# Editing a minibinder against single-stranded DNA-binding protein

The target is a single-stranded DNA-binding protein, a type of protein that shields unpaired DNA. Its site consists mostly of beta strands, with adjoining loops.

Target sequence: MKYIVSRIERVKKEGKAKETGNPYSLDFTNITVLVPVSDTDQYGSKETTYQYGSADNFAKLDALRGKLPCEVEMDLGIEMDKYGNPKTVFTDVKLPQAIKA

Starting 80-residue minibinder: SLIKILKKEGFSLFARAIDKKGNSYLVFIDDKGKSVALVREDDGEPHTEYEIRSDKKLTFKDVREIFYENFDITLKPLNN

The two are predicted to dock like this:
């Protein structure tokens, strides 16, 4: 399905909660898309954010730098991570390819 | 749906949250207190937008600090 991508962000951090010292980690890539809205009380678009794998996937999207917002072919699916956390995520991201590529 | 799957996998509702734009979230934590999922509740199918992972059982104060410091998201306890 085609989505208009407006923002891509990487979150990669190992930290400790200040009061308890408990360690934590953040490790994901987020893709934000514009979704059309049209109803009685609003029109235009709104932003919706889904994960695209771990922070390592951020580099896979480097061809999009400087090109956003732009249309990207990708799918939504439900995945289980290795910790048992289900999530709705983007999959099968097909970057715009040059004809020669 | 995602909420059904979270409950089946042992996650329970832990808190509510709101960001500066006014978006509302449900916050789920697993039975070991080590995995936290922040689920957008007001936009189509519920979906996890942020997550925290830890090797230690996280407290409410831990989760509140992490979401606020990293994402500017305000955690609210469930209504008493």
């Amino acid at each position: 399905m085609k989505y208009i991508v407006s923002r891509i962000e990487r979150v990669k951090k190992e930290g400790k909660a200040k009061e308890t010292g408990n360690p934590y980690s953040l490790d994901f890539t987020n893709i934000t898309v514009l979704v059309p809205v049209s109803d009685t009380d609003q029109y235009g678009s709104k932003e919706t954010t889904y994960q695209y794998g771990s922070a390592d996937n951020f580099a896979k999207l480097d061809a999009l730098r400087g090109k956003l917002p732009c249309e990207v072919e990708m799918d939504l699916g439900i995945e289980m991570d290795k910790y048992g956390n289900p999530k709705t995520v983007f999959t099968d991201v097909k970057l715009p390819q040059a004809i020669k590529a | 749906s995602l909420i059904k799957i979270l409950k089946k996998e042992g996650f329970s509702l832990f808190a509510r949250a709101i960001d500066k734009k006014g978006n509302s979230y449900l916050v789920f934590i697993d039975d070991k207190g080590k995995s936290v999922a922040l689920v957008r509740e007001d936009d189509g199918e519920p979906h996890t937008e942020y997550e925290i992972r830890s090797d230690k059982k996280l407290t409410f104060k831990d989760v509140r600090e992490i979401f606020y410091e990293n994402f500017d998201i305000t955690l609210k306890p469930l209504n008493n």

Every structure and binding effect here comes from computation rather than measurement. Each step edits the binder and is compared with the reference, the best design so far.

## Step 1: A37F and E65K

Binder A37, in strand 3, has no steady contact, while E65, in helix 2, touches target A17 and hydrogen-bonds to the K18 backbone. What do A37F and E65K do?

Prediction: The pair is predicted to be tolerated, and the reference stays. F37 reaches target N85 and K87, but K65 only grazes K18, so gain and loss may cancel.

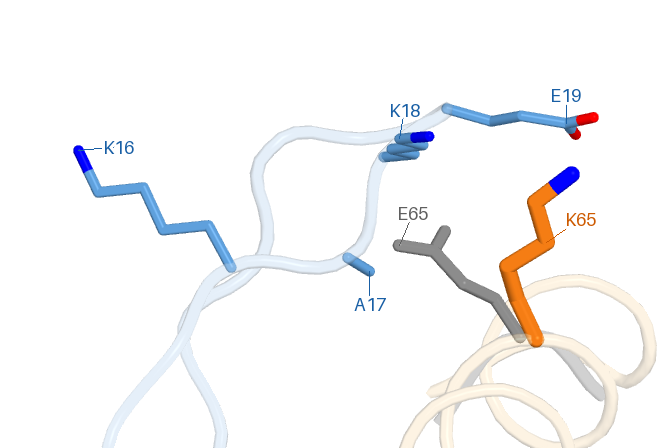
E65K near target K16 to E19, with the old side chain gray, the new one orange and target residues blue. These views use one predicted model apiece and draw its polar contacts as dashes; some don't hold up in repeat predictions, and the text doesn't count them.

## Step 2: I5L and E51S

Binder I5, in helix 1, rests on target I78 and P86. E51, in strand 4, touches target F28 and salt-bridges K87, but lies near D81. How do I5L and E51S fare?

Prediction: This design is predicted to bind better and becomes the reference. L5 keeps its partners, and S51 hydrogen-bonds to target Q51 and K87. Removing repulsion from target D81 may outweigh the lost salt bridge.

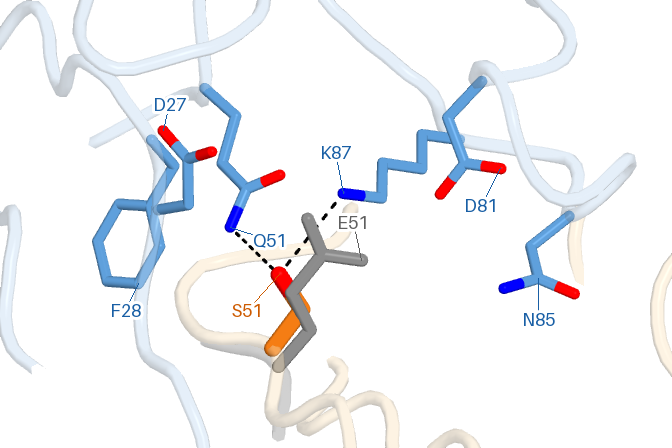
E51S with target F28, Q51, D81 and K87.

## Step 3: D55F and L58F

Binder loop residues D55 and L58 skim target P23, and L58 also skims N22. What follows from D55F and L58F?

Prediction: The edits are predicted to be very damaging. F55 meets target P23 and F58 meets Y24, but binder L2 loses target P86 and binder F71 loses target F28. The bulky rings may shift the binder.

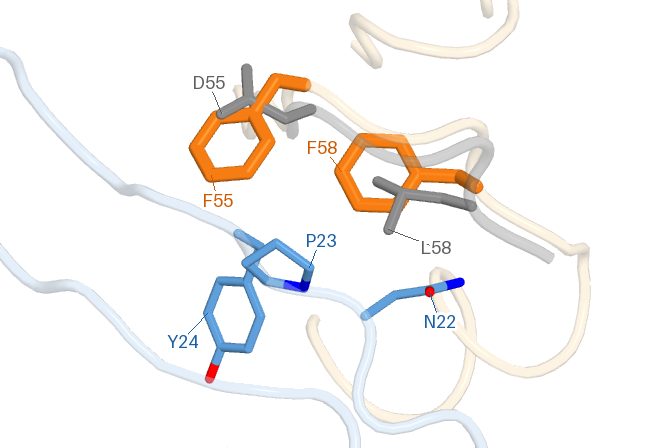
L58F and D55F with target N22, P23 and Y24.

## Step 4: S1A, I66M and F71Y

Binder S1 has no steady partner. In helix 2, I66 touches target Y24, and F71 covers V11, L26 and F28. What about S1A, I66M and F71Y?

Prediction: The design is predicted to bind far worse. A1 grazes target I78 and M66 keeps Y24, but Y71 retains only L26. Its hydroxyl may suit this hydrophobic patch poorly.

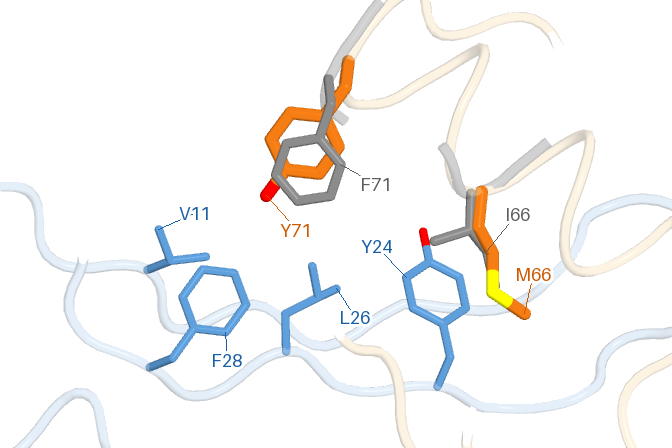
F71Y and I66M with target V11, Y24, L26 and F28.

## Step 5: L6F and K61N

Binder L6, in helix 1, leans on target P86, and K61, in helix 2, brushes E19. Do L6F and K61N help or hurt?

Prediction: They are predicted to be damaging. N61 hydrogen-bonds to target E19 and F6 keeps P86, but binder L2 and L5 lose that proline, suggesting a displaced helix.

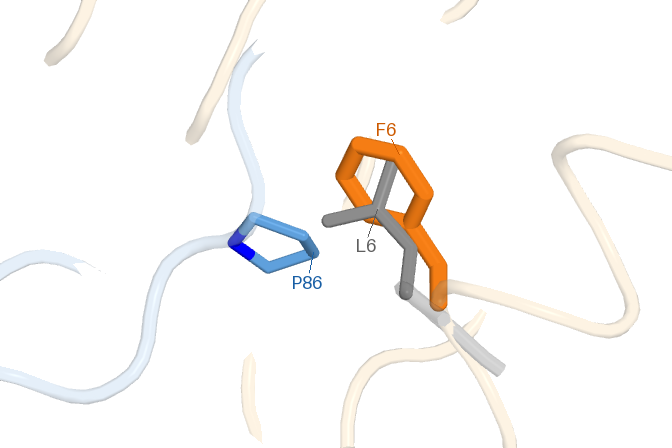
L6F with target P86.

## Step 6: E49K and D62Q

Binder E49, in strand 4, touches target T49 and makes backbone hydrogen bonds to N30 and Q51. D62, in helix 2, touches target A17 and hydrogen-bonds to T20 and N22. Where do E49K and D62Q lead?

Prediction: The variant is predicted to bind far worse and cannot be placed reliably. Glutamine may fit the aspartate's niche poorly, though either edit could be responsible.

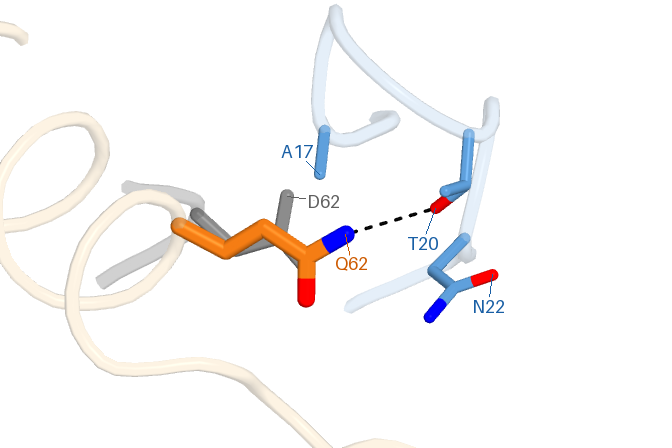
D62Q with target A17, T20 and N22.

## Step 7: L2F and P46I

Binder L2, in helix 1, sits against target P86 and K87, and loop residue P46 grazes T88. How do L2F and P46I compare?

Prediction: This version is predicted to bind worse. F2 keeps only target K87, and I46 still grazes T88. Strand 4 loses hydrogen bonds, perhaps because the preceding proline helped position it.

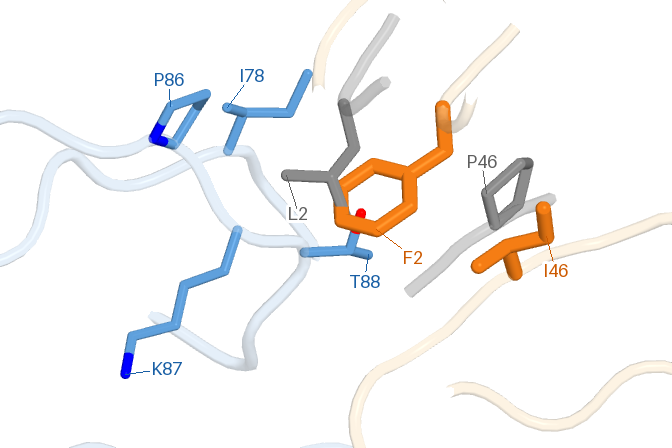
L2F and P46I with target I78, P86, K87 and T88.

## Step 8: H47V and T48N

In binder strand 4, H47 hydrogen-bonds to the target T49 backbone and touches Y50 and T88, while T48 contacts K87. What happens with H47V and T48N?

Prediction: The pair is predicted to be severely damaging, and its placement is uncertain. Valine cannot make histidine's side-chain hydrogen bond, and asparagine favors strands less than threonine does, so both may contribute.

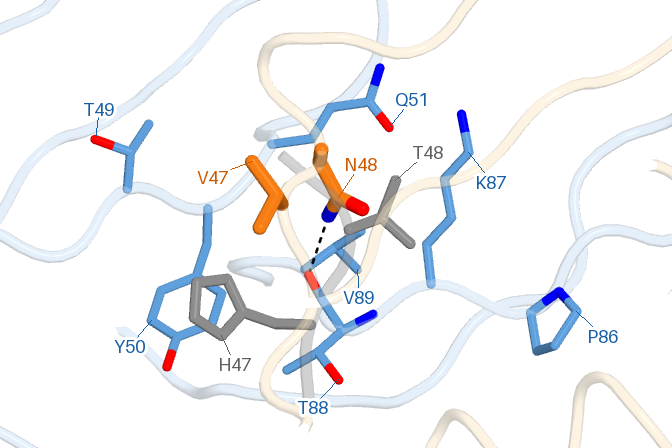
T48N and H47V with target T49 to Q51 and P86 to V89.

## Step 9: L2I and R53K

Binder L2 touches target P86 and K87. R53, in strand 4, pairs with the target S25 backbone and lies against Y83. What comes of L2I and R53K?

Prediction: The design is predicted to bind worse. Those contacts all survive, and K53 adds a salt bridge to target D81, so the contacts leave the decline unexplained.

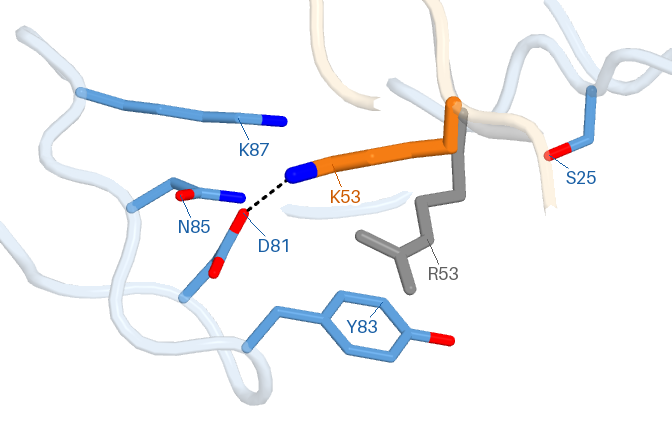
R53K with target S25, D81 and Y83.

## Step 10: F11K and D62V

Binder loop residue F11 touches target N85, while D62 hydrogen-bonds to T20 and N22. What do F11K and D62V bring?

Prediction: They are predicted to be highly damaging. K11 gains a hydrogen bond to target N85, but V62 only touches A17 and T20. As in step 6, losing the aspartate's hydrogen bonds is a plausible cause.

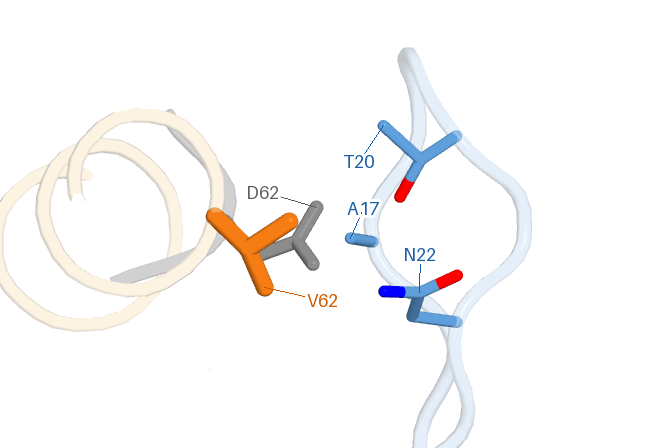
D62V with target A17, T20 and N22.

## Step 11: R40E, R53V and S54D

Binder R40, in strand 3, brushes target E47, R53 engages S25 and Y83, and loop residue S54 hydrogen-bonds to the P23 backbone. How do R40E, R53V and S54D fare?

Prediction: The trio is predicted to bind worse. V53 keeps its partners, but E40 has none and D54 only skims target P23. Unlike serine, aspartate cannot normally donate a side-chain hydrogen bond, which may matter here.

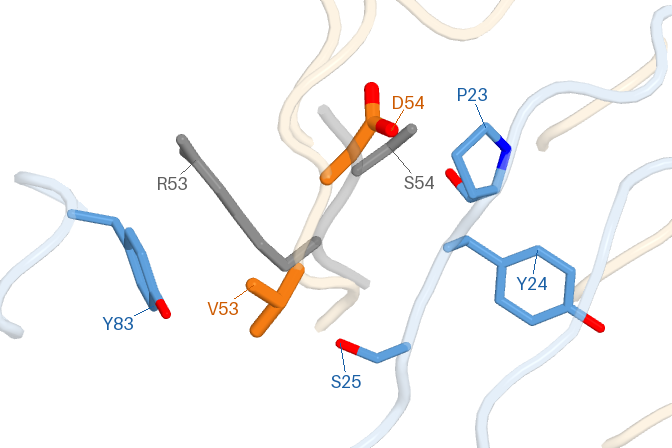
R53V and S54D with target P23, Y24, S25 and Y83.

## Step 12: S1D and K61E

Binder S1 lacks a steady contact, and K61 brushes target E19. What is the effect of S1D and K61E?

Prediction: Both together are predicted to be tolerated, leaving the reference unchanged. D1 grazes target I78 and E61 grazes E19, probably too lightly for charge to count.

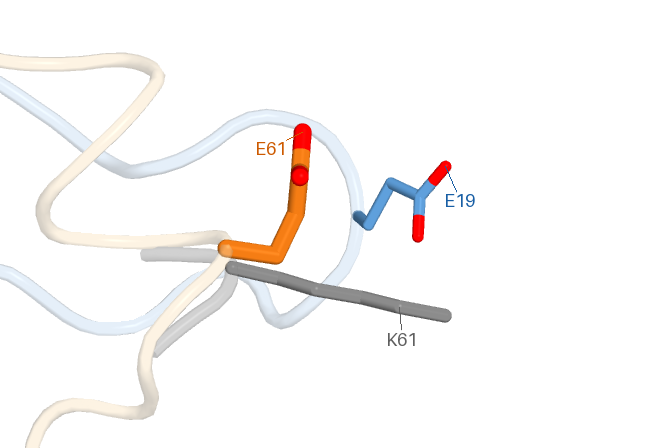
K61E with target E19.

## Step 13: H47T and E49N

Binder H47 hydrogen-bonds to target T49, and the E49 backbone bonds to N30 and Q51. What about H47T and E49N?

Prediction: The variant is predicted to bind worse. T47 keeps only target Y50, and N49 makes merely glancing contacts. The missing hydrogen bonds suggest a loosened strand.

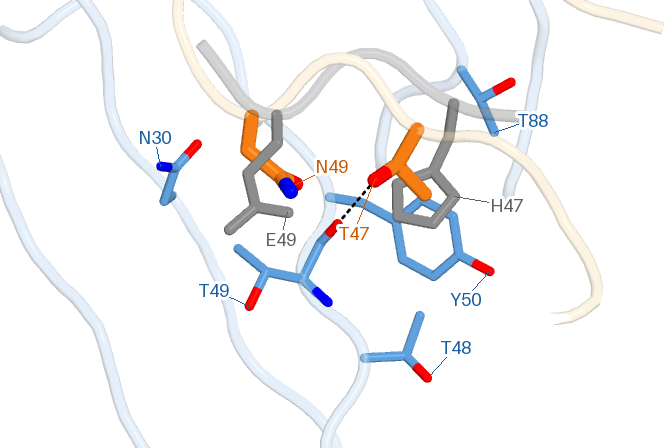
H47T and E49N with target N30, T48, T49, Y50 and T88.

## Step 14: D42E, E49V and D55E

Binder loop residue D42 has no steady partner, E49 engages target N30, T49 and Q51, and D55 skims P23. Where do D42E, E49V and D55E lead?

Prediction: The set is predicted to be advantageous and becomes the reference. V49 keeps the backbone bonds, and binder T48 gains target Q51, while E42 and E55 only graze target K46 and P23. Valine's preference for strands may steady the pairing.

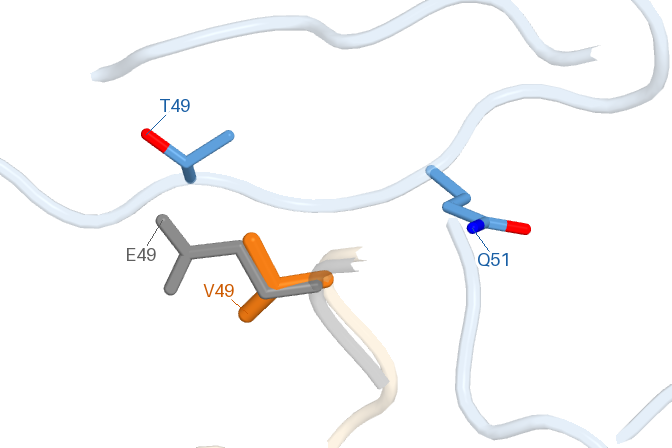
E49V with target T49 and Q51.

## Step 15: L6M, P46K and L58M

Binder L6 touches target P86, the P46 backbone now bonds to T88, and L58 skims N22 and P23. What follows from L6M, P46K and L58M?

Prediction: This design is predicted to bind far worse. M6 and K46 keep their contacts, and M58 has no steady one. Binder L2 and L5 again lose target P86, so helix 1 may have slipped.

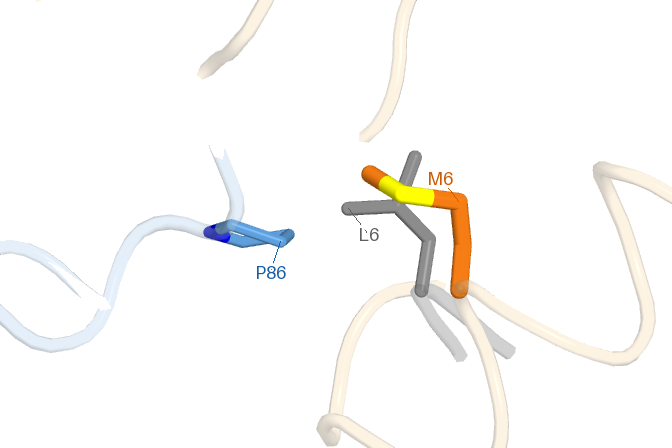
L6M with target P86.

## Step 16: F11H and Y50R

Binder F11 touches target N85, and binder Y50, in strand 4, lies on target F28. Do F11H and Y50R help or hurt?

Prediction: The design is predicted to bind better and becomes the reference. H11 hydrogen-bonds to target N85. R50 keeps target F28, salt-bridges target E9 and hydrogen-bonds to N30. Both edits add polar bonds while preserving packing, and either may drive the gain.

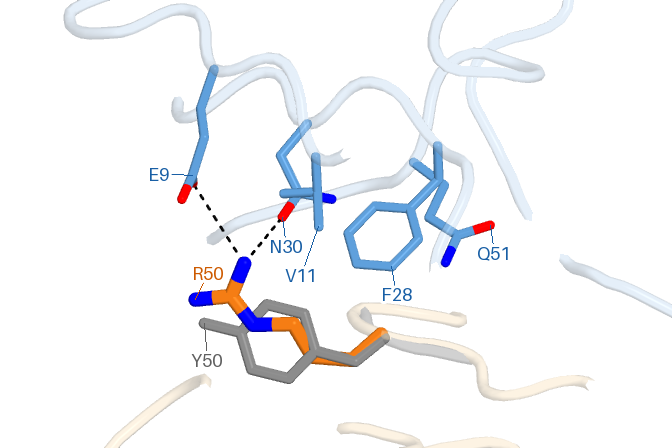
Y50R with target E9, V11, F28, N30 and Q51.

## Step 17: L6M and R50N

Binder L6 rests on target P86, and R50 engages target E9, F28 and N30. How do L6M and R50N compare?

Prediction: The pair is predicted to be very damaging. N50 keeps only target F28, probably lacking the reach and charge for the rest. M6 keeps target P86, but binder L2 loses target K87 and T88.

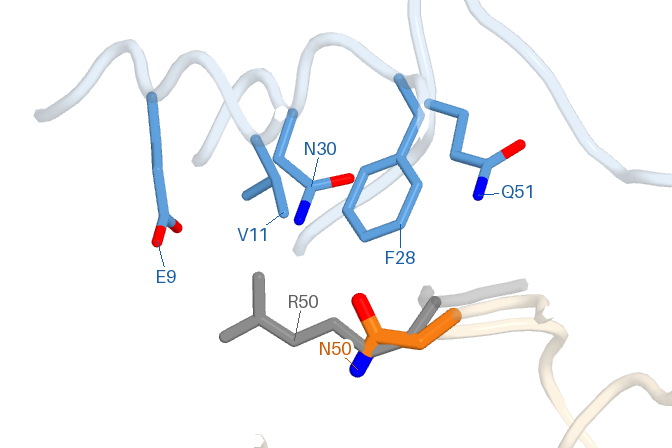
R50N with target E9, V11, F28, N30 and Q51.

## Step 18: H47R and R50M

Binder H47 hydrogen-bonds to target T49, and R50 bonds to target E9 and N30. What do H47R and R50M do?

Prediction: The variant is predicted to bind far worse. R47 touches target T48 and Y50, and M50 touches F28. Neither keeps the polar bonds, suggesting that packing alone is insufficient.

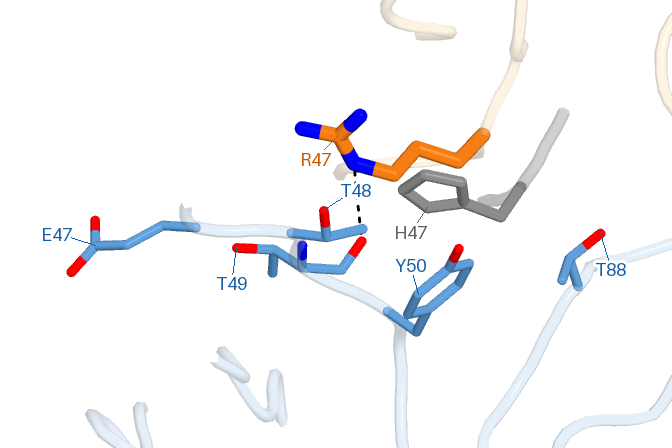
H47R with target E47 to Y50 and T88.

## Step 19: L6V, P46K and E55D

Binder L6 contacts target P86, while P46 and E55 graze T88 and P23, respectively. What comes of L6V, P46K and E55D?

Prediction: The edits are predicted to be severely damaging. The K46 backbone bonds to target T88 and D55 still grazes P23, but V6 loses P86, and binder L2 loses target K87 and T88. Larger, more flexible and smaller replacements for L6 all accompany a disturbed helix 1, suggesting that leucine's shape matters.

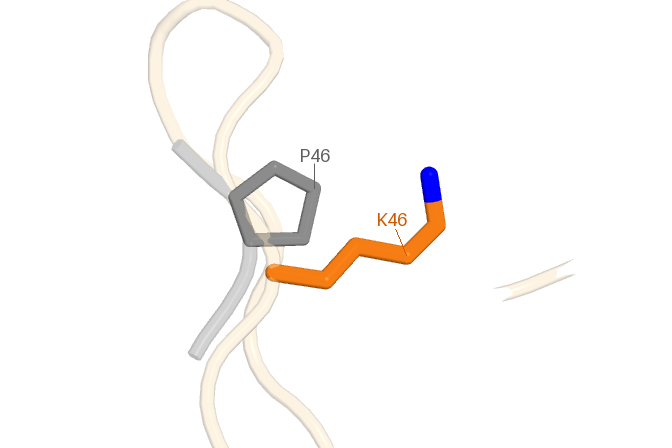
P46K, with no target residue close enough to be drawn.

## What this target wants from a binder

The best design comes from step 16, carries I5L, F11H, D42E, E49V, Y50R, E51S and D55E, and is predicted to bind far better than the start, with a confidently modelled interface.

Final sequence: SLIKLLKKEGHSLFARAIDKKGNSYLVFIDDKGKSVALVREEDGEPHTVRSIRSEKKLTFKDVREIFYENFDITLKPLNN

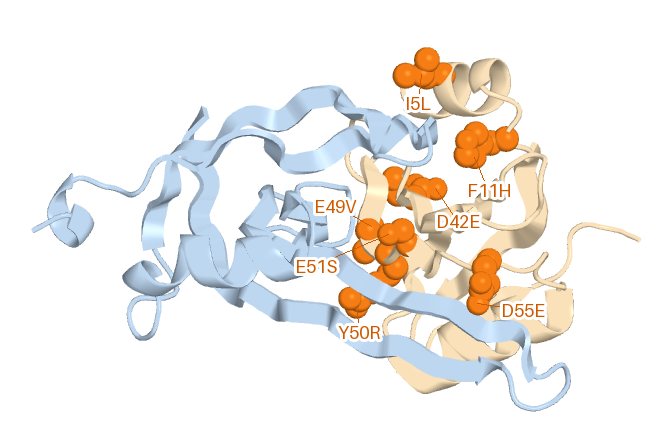
The final complex, with the target pale blue, the binder pale orange and side chains that differ from the start as orange spheres.

Because edits came in groups, individual roles remain inferences. The predictions favor a binder strand that pairs with the target's backbone: histidine at 47 to bond with target T49, strand-forming residues at 48 and 49, arginine at 50 to reach target E9 and N30, and a small, neutral polar residue at 51 near target D81.

On either side, they favor leucines at binder 2, 5 and 6 around target P86, and phenylalanine at 71 on target V11, L26 and F28. Hydrogen bonds from binder H11 to target N85, binder S54 to target P23, and binder D62 to target T20 and N22 complete the interface.

Binder positions 1 and 61 appear permissive. The predictions argue against reshaping L2 or L6, replacing P46, putting bulky rings at 55 and 58, or giving up the polar bonds at 47, 50 and 62.